# Editing an antibody Fv against a Campylobacter Arm DNA-binding domain-containing protein

Target (residues written without a prefix): MLTQKDIDNLEIKDKRYMISVGEPKELYVRVNPTGKKVFYLRTSKFKNFITIGECQKGVLNVTNAREKAKDLLNQCMMENLSAKMIRL

Starting Fv and first baseline (H: heavy, L: light, each numbered sequentially): VH: QVQLVQSGAEVKKPGSSVKVSCKASGGLFIISTISWVRQAPGQGLEWMGGIYPLLGIANYAQKFQGRVTITADESTSTAYMELSSLRSEDTAVYYCARRLNIIPPGRGSDSYAFDIWGQGTTVTVSS VL: QSALTQPASVSASPGQSITISCTGTSSDIGDDGDWSWYQQHPGKAPKLLIFDNSRRPSGVSHRFSGSKSGNTASLTISGLQAEDEADYYCSSKTGPGTIVFGTGTKVTVL

Co-folded model of the target and the binder:
């Protein structure tokens, strides 16, 4: 499980990459070449990553991201989302 | 089916405020950003701001900062836009529109497309 | 905040093809370069035509196609039909959580 300090110290690479944050196991962080870090949720019931938001001090940290990820997982909406996926 | 249904037309006096509602049906509200876009008569589309209900965070166009407040109520799947200190140039049709906060299949980035629009709410500001 | 630049109007005869340009600055376009296009008939809400630069939502005619080059996106309408007479808007992300629309293009079918 990654702490906020672990996330702040993630290597910035030439290509963006995604890594598991843990707790819940469905929580991920993407590190962009610009240094921008974005939290995502992925489950087996939903083929797309759901964007939680950009990691920013005073706005969204790993603690808040975990709370939002758990809220999404606990809501029946995750099961309903598979039937109502993007119309694009 | 996914729908955005807005509150009815409003006639307002200068200096007052208006609050328009946008009720989402068909699910996905929690992971949607609900944006407000206005269109004055004979004019183009103007983005005002939006809210992501999951985070409860609103973003505003600089032009409207301080006059507009956008909120969401998860329990009713409803977003609200309140515009204060109304002027005659605020006469317009106000749309809500949704974008999903997802990475579409085969794309490496978030989608910013407004795939569902409300029917629009006419706000007339006159003496 | 700047609007994306579009021609004010374009007209052509039925069956012809037209292309609508949409130009911004690098700061107006953002890192992802995610362009979308909307059609609006009089008195109606806008309708999404193109997302992710060139992808069509289900139910949108193959006569509509999108592309980009540098800071310019293009919408092409091939085989122009009477129902294509409408206003067209491009859109792009300008920054975190912020969006801009183009100035709009009125398409007239002669």
């Amino acid at each position: 499980m990654l702490t906020q300090k672990d996330i702040d110290n993630l290597e910035i690479k030439d290509k963006r990459y995604m890594i598991s944050v843990g707790e819940p196991k469905e929580l991920y962080v993407r590190v962009n070449p610009t240094g921008k870090k974005v939290f995502y949720l992925r489950t087996s019931k939903f083929k797309n990553f759901i964007t939680i938001g950009e990691c920013q001090k005073g706005v969204l940290n790993v603690t808040n991201a975990r709370e939002k990820a758990k809220d999404l997982l606990n809501q029946c909406m995750m099961e309903n989302l598979s039937a109502k996926m993007i119309r694009l | 089916q996914v729908q955005l249904v807005q509150s009815g037309a409003e006639v307002k006096k200068p200096g007052s405020s208006v609050k328009v509602s946008c009720k989402a049906s068909g699910g996905l509200f929690i992971i949607s950003t609900i944006s407000w876009v206005r269109q004055a008569p004979g004019q183009g589309l103007e983005w005002m701001g939006g809210i992501y209900p999951l985070l409860g965070i609103a973003n505003y166009a600089q032009k409207f900062q301080g006059r507009v407040t956008i909120t969401a109520d998860e329990s009713t799947s409803t977003a609200y836009m309140e515009l204060s200190s109304l002027r005659s140039e605020d006469t317009a049709v106000y749309y809500c529109a949704r974008r999903l906060n997802i990475i579409p299949p085969g794309r490496g980035s978030d989608s910013y497309a407004f795939d569902i629009w409300g029917q629009g709410t006419t706000v007339t500001v006159s003496s | 905040q700047s609007a994306l630049t579009q021609p004010a109007s374009v007209s052509a005869s039925p069956g012809q093809s037209i292309t609508i340009s949409c130009t911004g600055t690098s700061s107006d376009i953002g890192d992802d370069g995610d362009w979308s296009w909307y059609q609006q008939h009089p008195g109606k809400a806008p309708k999404l035509l193109i997302f992710d630069n060139s992808r069509r939502p289900s139910g949108v005619s193959h006569r509509f196609s999108g592309s980009k080059s540098g800071n310019t996106a293009s919408l092409t309408i091939s085989g122009l039909q009477a129902e294509d007479e409408a206003d067209y808007y491009c859109s792009s992300k300008t920054g975190p959580g912020t969006i801009v629309f183009g100035t709009g293009t009125k398409v007239t079918v002669l």

Nothing here is measured: all structures and effects on binding are a model's predictions.

## The heavy-chain loops around target T51

Trial 1. H:I31 packs against target I50, H:Y52 against I52 and H:P105 against N48. H:Y52 also hydrogen-bonds to the T51 backbone, and H:S109 grazes R16 and R30. With H:I31->V, H:Y52->F, H:P105->S and H:S109->Y, does the Fv bind better or worse than the baseline?

Result: Predicted binding is far worse. The variant cannot be placed reliably, so no contacts explain the drop.

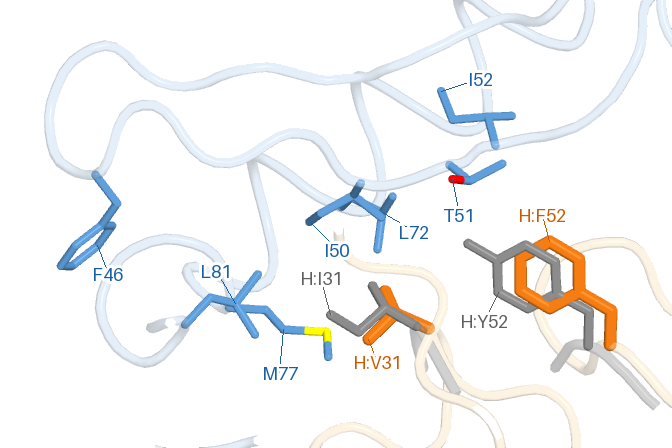
H:I31->V and H:Y52->F near target I50, T51 and I52, with old side chains gray, new ones orange and target residues blue. Only one of the repeated predictions is pictured each time, with dashes for its possible hydrogen bonds; the text counts only contacts that most of the models share.

Trial 2. H:Y52 contacts target T51 and I52, while L:S58 brushes R87. Do H:Y52->N and L:S58->D impair binding?

Result: No, predicted binding is about the same, and the baseline stays. H:N52 only skims I52, and L:D58 still brushes R87. The tyrosine's hydrogen bond appears dispensable here.

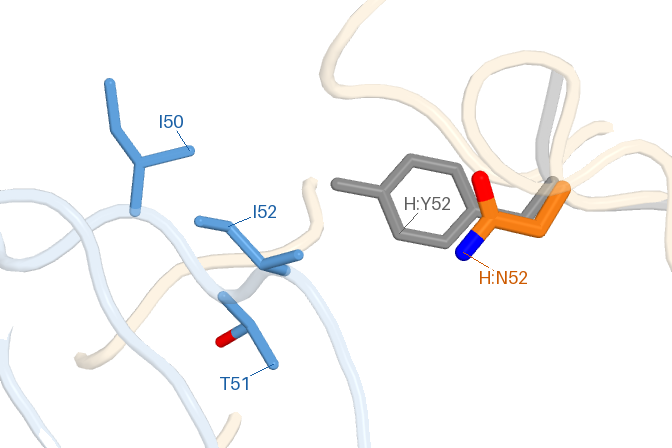
H:Y52->N beside target I50, T51 and I52.

Trial 3. H:I31 rests on target I50, and H:D110 hydrogen-bonds to Y40 and T51. Do H:I31->V and H:D110->K turn the Fv into a better or a worse binder?

Result: A worse binder, as modelled. Valine still reaches I50, but lysine finds no lasting partner, and packing elsewhere on F49, I86 and L88 is reduced. The likelier cause is replacing a short hydrogen-bond acceptor with a long cation.

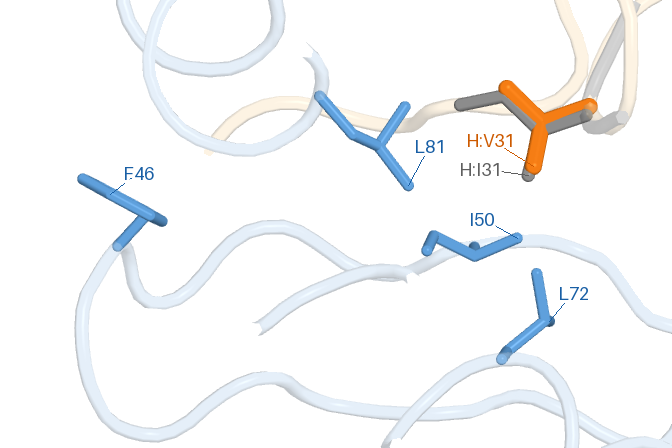
H:I31->V among target F46, I50, L72 and L81.

Trial 4. H:L54 lies against target I52, K68 and L72, and H:I103 against Y40 and F49. The H:G108 backbone bonds to R16 and R30, and H:D110 to Y40 and T51. Are H:L54->T, H:I103->F, H:G108->I and H:D110->G harmful or helpful?

Result: Very harmful in the prediction, with no dependable pose. Losing the aspartate may contribute, but the edits cannot be separated.

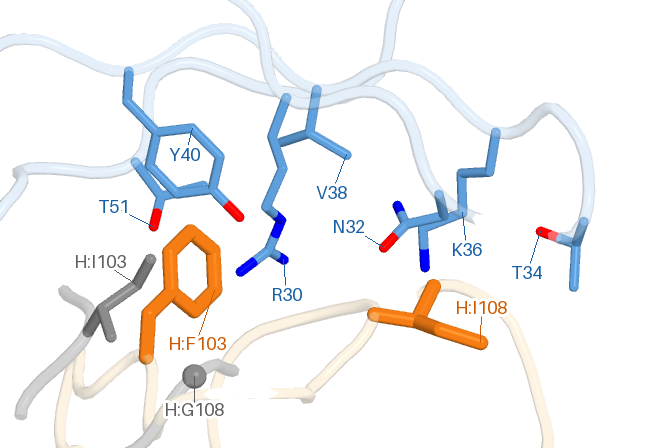
H:I103->F and H:G108->I laid onto the baseline pose, near target R30, Y40 and T51.

## CDR-H3 and the surface around target M18

Trial 5. H:I103 packs against target Y40 and F49 and pairs with the F49 backbone, while L:I29 has no steady target contact. What do H:I103->M and L:I29->M do to the strength of the complex?

Result: They are predicted to strengthen it, and both enter the baseline. H:M103 keeps the old contacts and adds M18 and R30, plausibly because its unbranched side chain reaches farther. L:D32 gains a salt bridge to R30, while H:P105 loses packing on N48 and H:D110 on T51. L:M29 stays off the target, though it could act indirectly.

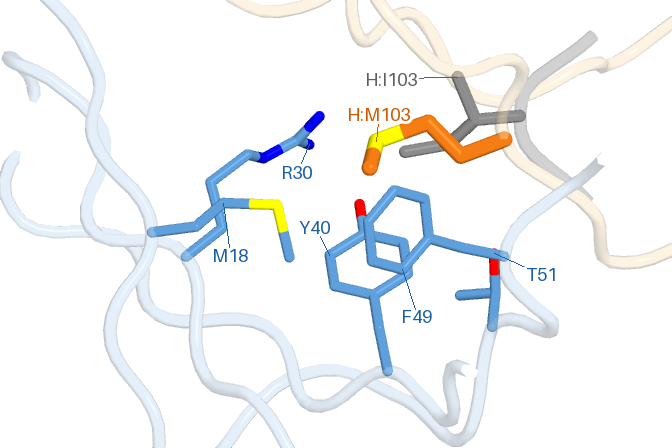
H:I103->M with target M18, R30, Y40 and F49.

Trial 6. H:I30 touches target L72, and the H:G108 backbone bonds to R16. Would a variant with H:I30->L and H:G108->L bind better or worse than the baseline?

Result: Neither; predicted binding is similar, and the edits are not kept. H:L30 adds Q75, while H:L108 packs against R16 and M18 and adds a backbone bond to R30. Extra contacts need not bring a gain.

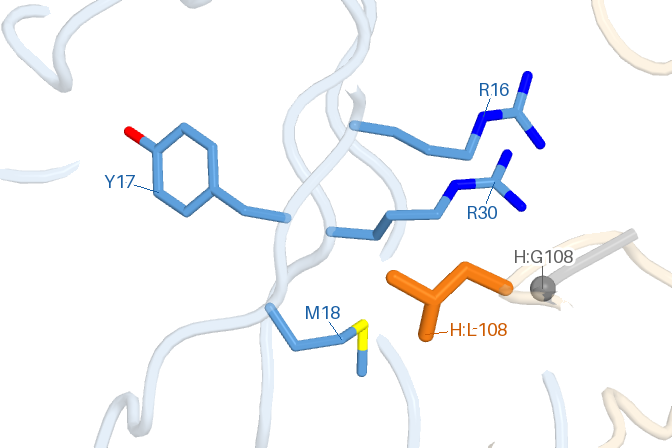
H:G108->L beside target R16, Y17, M18 and R30.

Trial 7. H:S109 grazes target R16, while H:D110 now forms a salt bridge with R30 besides its bonds to Y40 and T51. Do H:S109->Q and H:D110->F impair binding?

Result: Yes, modelled binding is impaired. Glutamine still grazes R16, but phenylalanine holds no steady contact, and H:M103 loses M18 and R30. This polar site seems to suit a small carboxylate, whose bonds a phenyl ring cannot replace.

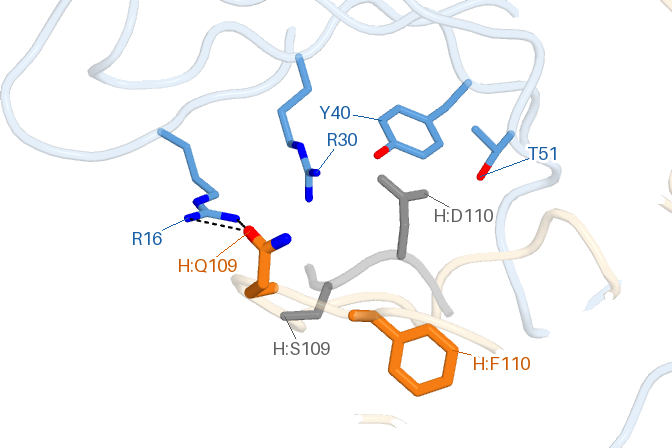
H:D110->F and H:S109->Q near target R16, R30, Y40 and T51.

## CDR-H1, its neighbors and the target's helix and tail

Trial 8. H:I30 sits on target L72, and H:Y52 packs against I52 while bonding to the T51 backbone. Do H:I30->Y and H:Y52->F give a better or a worse binder?

Result: A worse one, by prediction. H:Y30 spreads across L72, Q75, C76, E79 and L81. H:F52 keeps I52 but lacks the hydroxyl for T51. Since trial 2 tolerates losing that bond, the bulky H:Y30 may be shifting the fit: H:L54 loses I52, and L:D32 its bridge to R30.

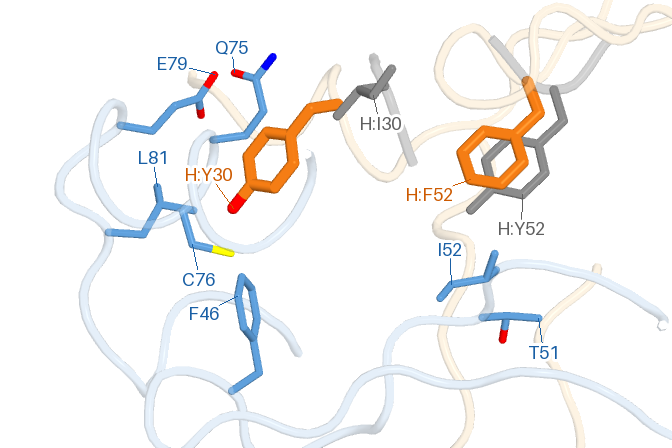
H:I30->Y and H:Y52->F with target T51, I52, Q75 and L81.

Trial 9. H:L28 packs against target L81, M85 and I86, H:I30 against L72, H:I31 against I50, and H:L54 against I52, K68 and L72. Do H:L28->M, H:I30->D, H:I31->W and H:L54->M help or harm the complex?

Result: They are predicted to harm it greatly, and no trustworthy pose emerges. A charge and a large ring may fit poorly on this mostly hydrophobic surface.

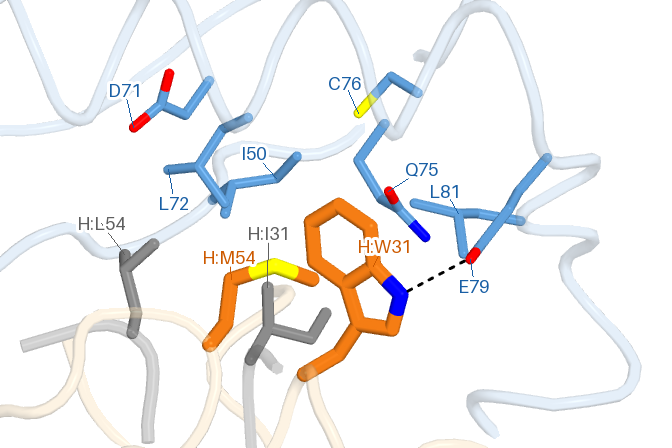
H:I31->W and H:L54->M near target I50, L72 and Q75.

Trial 10. H:I31 contacts target I50, and H:S111 just reaches L88. How do H:I31->P and H:S111->R affect the strength of the complex?

Result: They weaken the modelled complex. Proline touches L72 instead of I50, and arginine packs against L88. H:I30 loses L72, while H:M103 and H:D110 lose R30. Proline's constrained backbone may reshape CDR-H1, though the arginine could also disturb CDR-H3.

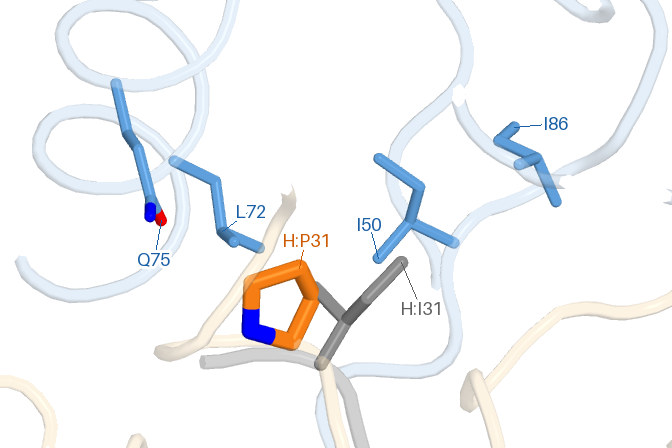
H:I31->P among target I50, L72, Q75 and I86.

Trial 11. H:L54 contacts target I52, K68 and L72, and H:L100 skims I86 and L88. H:I102 packs against N48 and I86, and the H:G108 backbone bonds to R16. Does the Fv bind better or worse with H:L54->M, H:L100->P, H:I102->N and H:G108->K?

Result: Far worse; computed binding drops sharply. Methionine keeps leucine's contacts, proline packs against L88, asparagine adds a bond to N48, and the lysine backbone adds one to R30. However, H:L55 loses K68, H:M103 loses M18 and H:D110 its salt bridge. These mixed changes do not readily explain so large a drop.

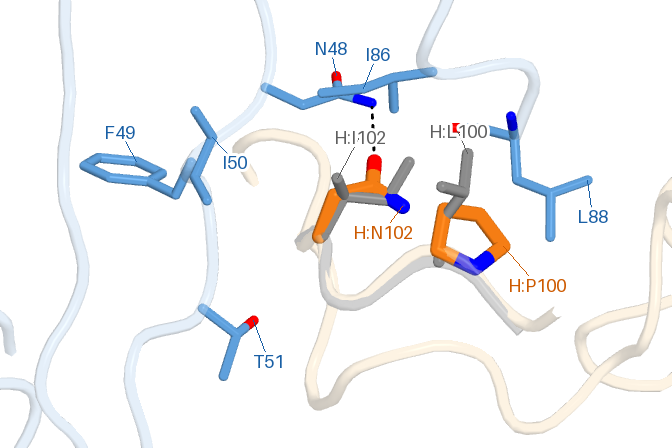
H:I102->N and H:L100->P near target N48, I86 and L88.

Trial 12. H:L28 rests on target L81, M85 and I86, H:I102 on N48 and I86, and H:D115 on L88. H:D110 bonds to R30, Y40 and T51. Do H:L28->R, H:I102->Q, H:D110->T and H:D115->Y impair binding?

Result: Yes, severely in the prediction, leaving the pose uncertain. Making two hydrophobic contacts polar while removing the H:D110 carboxylate is a plausible cause.

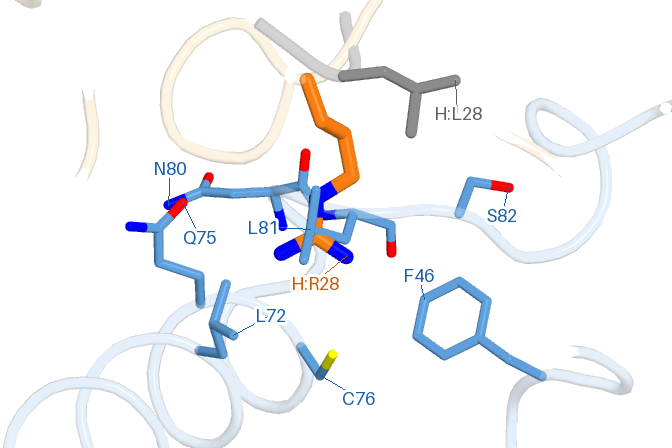
H:L28->R laid onto the baseline pose, near target F46, L72 and L81.

Trial 13. H:L28 touches target L81, M85 and I86, and H:L55 touches I52 and K68. H:Y52 and H:N101 both bond to the T51 backbone. Is the binder better or worse with H:L28->G, H:Y52->D, H:L55->V and H:N101->F?

Result: A far worse binder is predicted, with no reliable placement. Trimming the leucines probably costs packing, but no edit can be singled out.

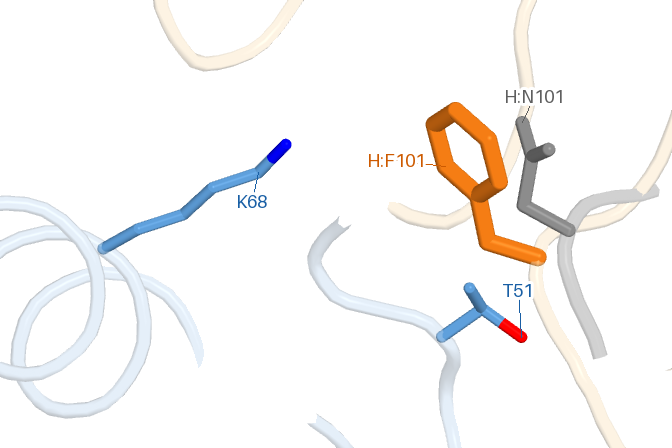
H:N101->F with target T51 and K68.

## CDR-H3 and CDR-H2 along target N48 to I52

Trial 14. H:I102 packs against target N48 and I86, and H:P105 against K47. Are H:I102->V and H:P105->K harmful or helpful?

Result: Neither; the prediction is roughly neutral, and the baseline stands. Valine loses I86, and H:I30 loses L72. Lysine bonds to the T43 and F46 backbones and lies along K47, N48 and F49, but approaches the positive R42. Gains and costs may cancel.

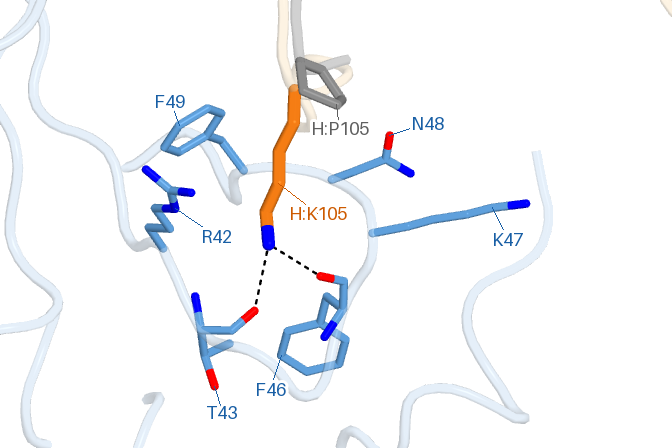
H:P105->K among target R42, T43, F46 and K47.

Trial 15. H:I102 contacts target N48 and I86, H:P104 brushes N48, and the H:G108 backbone bonds to R16. L:R55 has no lasting target contact. What do H:I102->L, H:P104->D, H:G108->L and L:R55->K do to the complex?

Result: They strengthen it in the prediction, and all enter the baseline. H:L102 adds I50, while H:L108 covers R16, Y17 and M18 and adds a backbone bond to R30. H:D104 and L:K55 gain no contacts. H:L28 and H:I31 reach F46, H:I30 moves from L72 to L81, and H:M103 loses R30. Better leucine packing is a plausible reason, but the variant carrying H:G108->L in trial 6 shows no gain, so credit belongs to the combination.

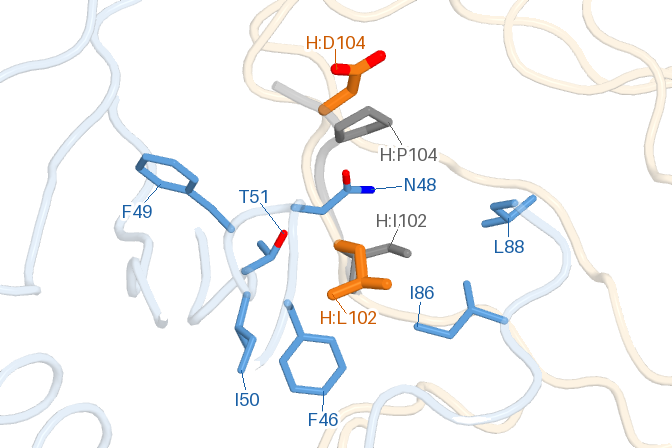
H:I102->L and H:P104->D near target N48, I50 and I86.

Trial 16. H:Y52 bonds to the target T51 backbone. H:L55 packs against I52 and K68, H:P105 against N48 and F49, and H:L108 against R16, Y17 and M18. Does a variant carrying H:Y52->R, H:L55->F, H:P105->A and H:L108->F hold the target more or less tightly than the baseline?

Result: Much less tightly, as computed. Arginine bonds to the T51 and I52 backbones, and H:F55 keeps leucine's partners. Alanine loses N48, and H:F108 loses Y17. These modest changes leave the size of the drop unexplained.

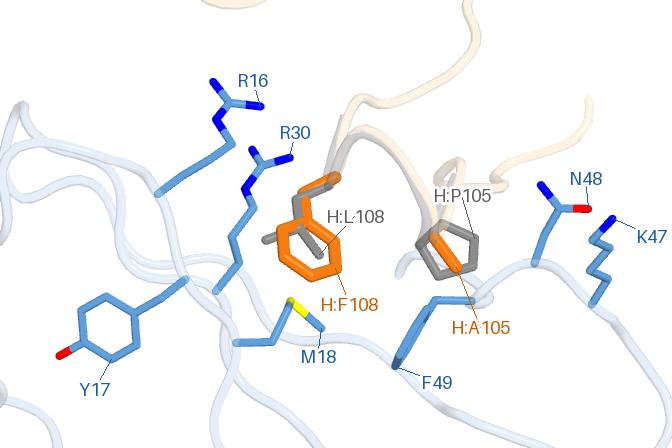
H:L108->F and H:P105->A with target R16, Y17, M18, N48 and F49.

Trial 17. The H:Y52 side chain and H:N101 backbone both bond to the target T51 backbone. Do H:Y52->Q and H:N101->S impair binding?

Result: Yes, predicted binding is impaired. Serine keeps the backbone pairing, while glutamine bonds to the I52 backbone instead. H:L28 and H:I31 lose F46, and L:D31 its salt bridge to R16. Those losses may outweigh new packing on L60, L72 and Q75.

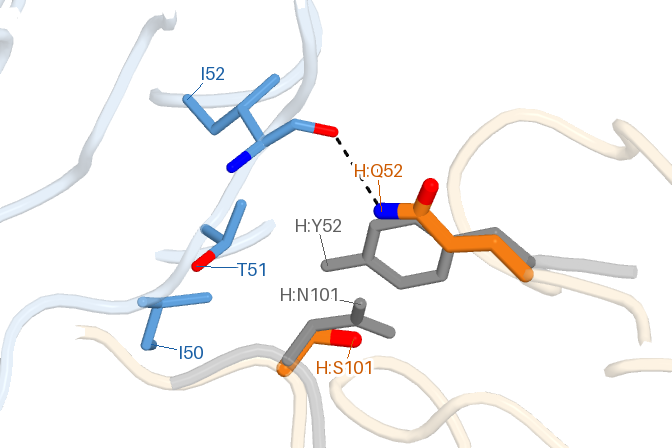
H:N101->S and H:Y52->Q beside target I50, T51 and I52.

## The whole interface

The best design comes from trial 15 and is predicted to bind far better than the start. It carries H:I102->L, H:I103->M, H:P104->D, H:G108->L, L:I29->M and L:R55->K.

Final sequence: VH: QVQLVQSGAEVKKPGSSVKVSCKASGGLFIISTISWVRQAPGQGLEWMGGIYPLLGIANYAQKFQGRVTITADESTSTAYMELSSLRSEDTAVYYCARRLNLMDPGRLSDSYAFDIWGQGTTVTVSS VL: QSALTQPASVSASPGQSITISCTGTSSDMGDDGDWSWYQQHPGKAPKLLIFDNSKRPSGVSHRFSGSKSGNTASLTISGLQAEDEADYYCSSKTGPGTIVFGTGTKVTVL

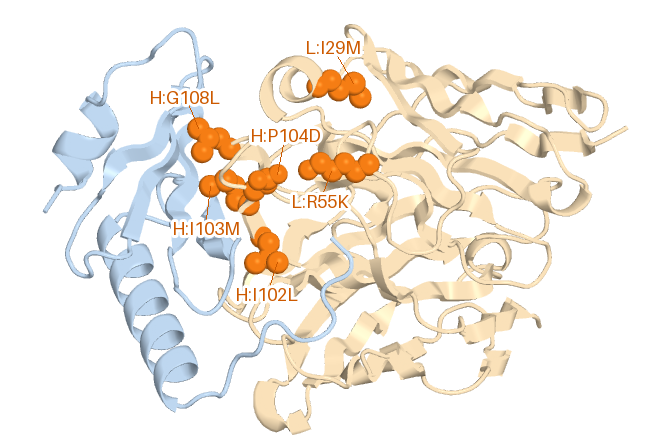
The final complex, with the target pale blue, the binder pale orange and side chains that differ from the start as orange spheres.

The predictions favor a CDR-H3 that pairs with the target's strand, through backbone bonds from H:N101 to T51 and H:M103 to F49. Around it they favor nonaromatic hydrophobic side chains, although none is tested alone: H:L102 on I50 and I86, H:M103 on M18, Y40 and F49, and H:L108 on R16, Y17 and M18.

They also favor keeping aliphatic residues at H:L28, H:I30 and H:I31 against target F46, I50, L81 and I86, and at H:L54 and H:L55 against I52 and the helix. Acidic residues suit the polar side: H:D110 bonds to Y40 and T51, while L:D31 and L:D32 meet the basic patch of R16, R30 and K36.

Avoid replacing H:D110, since every variant that does so is predicted to bind worse, though always alongside other edits. The predictions likewise weigh against charges, large rings or proline at the CDR-H1 contacts, and against polar side chains where H:L102 sits. H:Y52 and H:P105 each tolerate a substitution, but no variant that changes them improves predicted binding.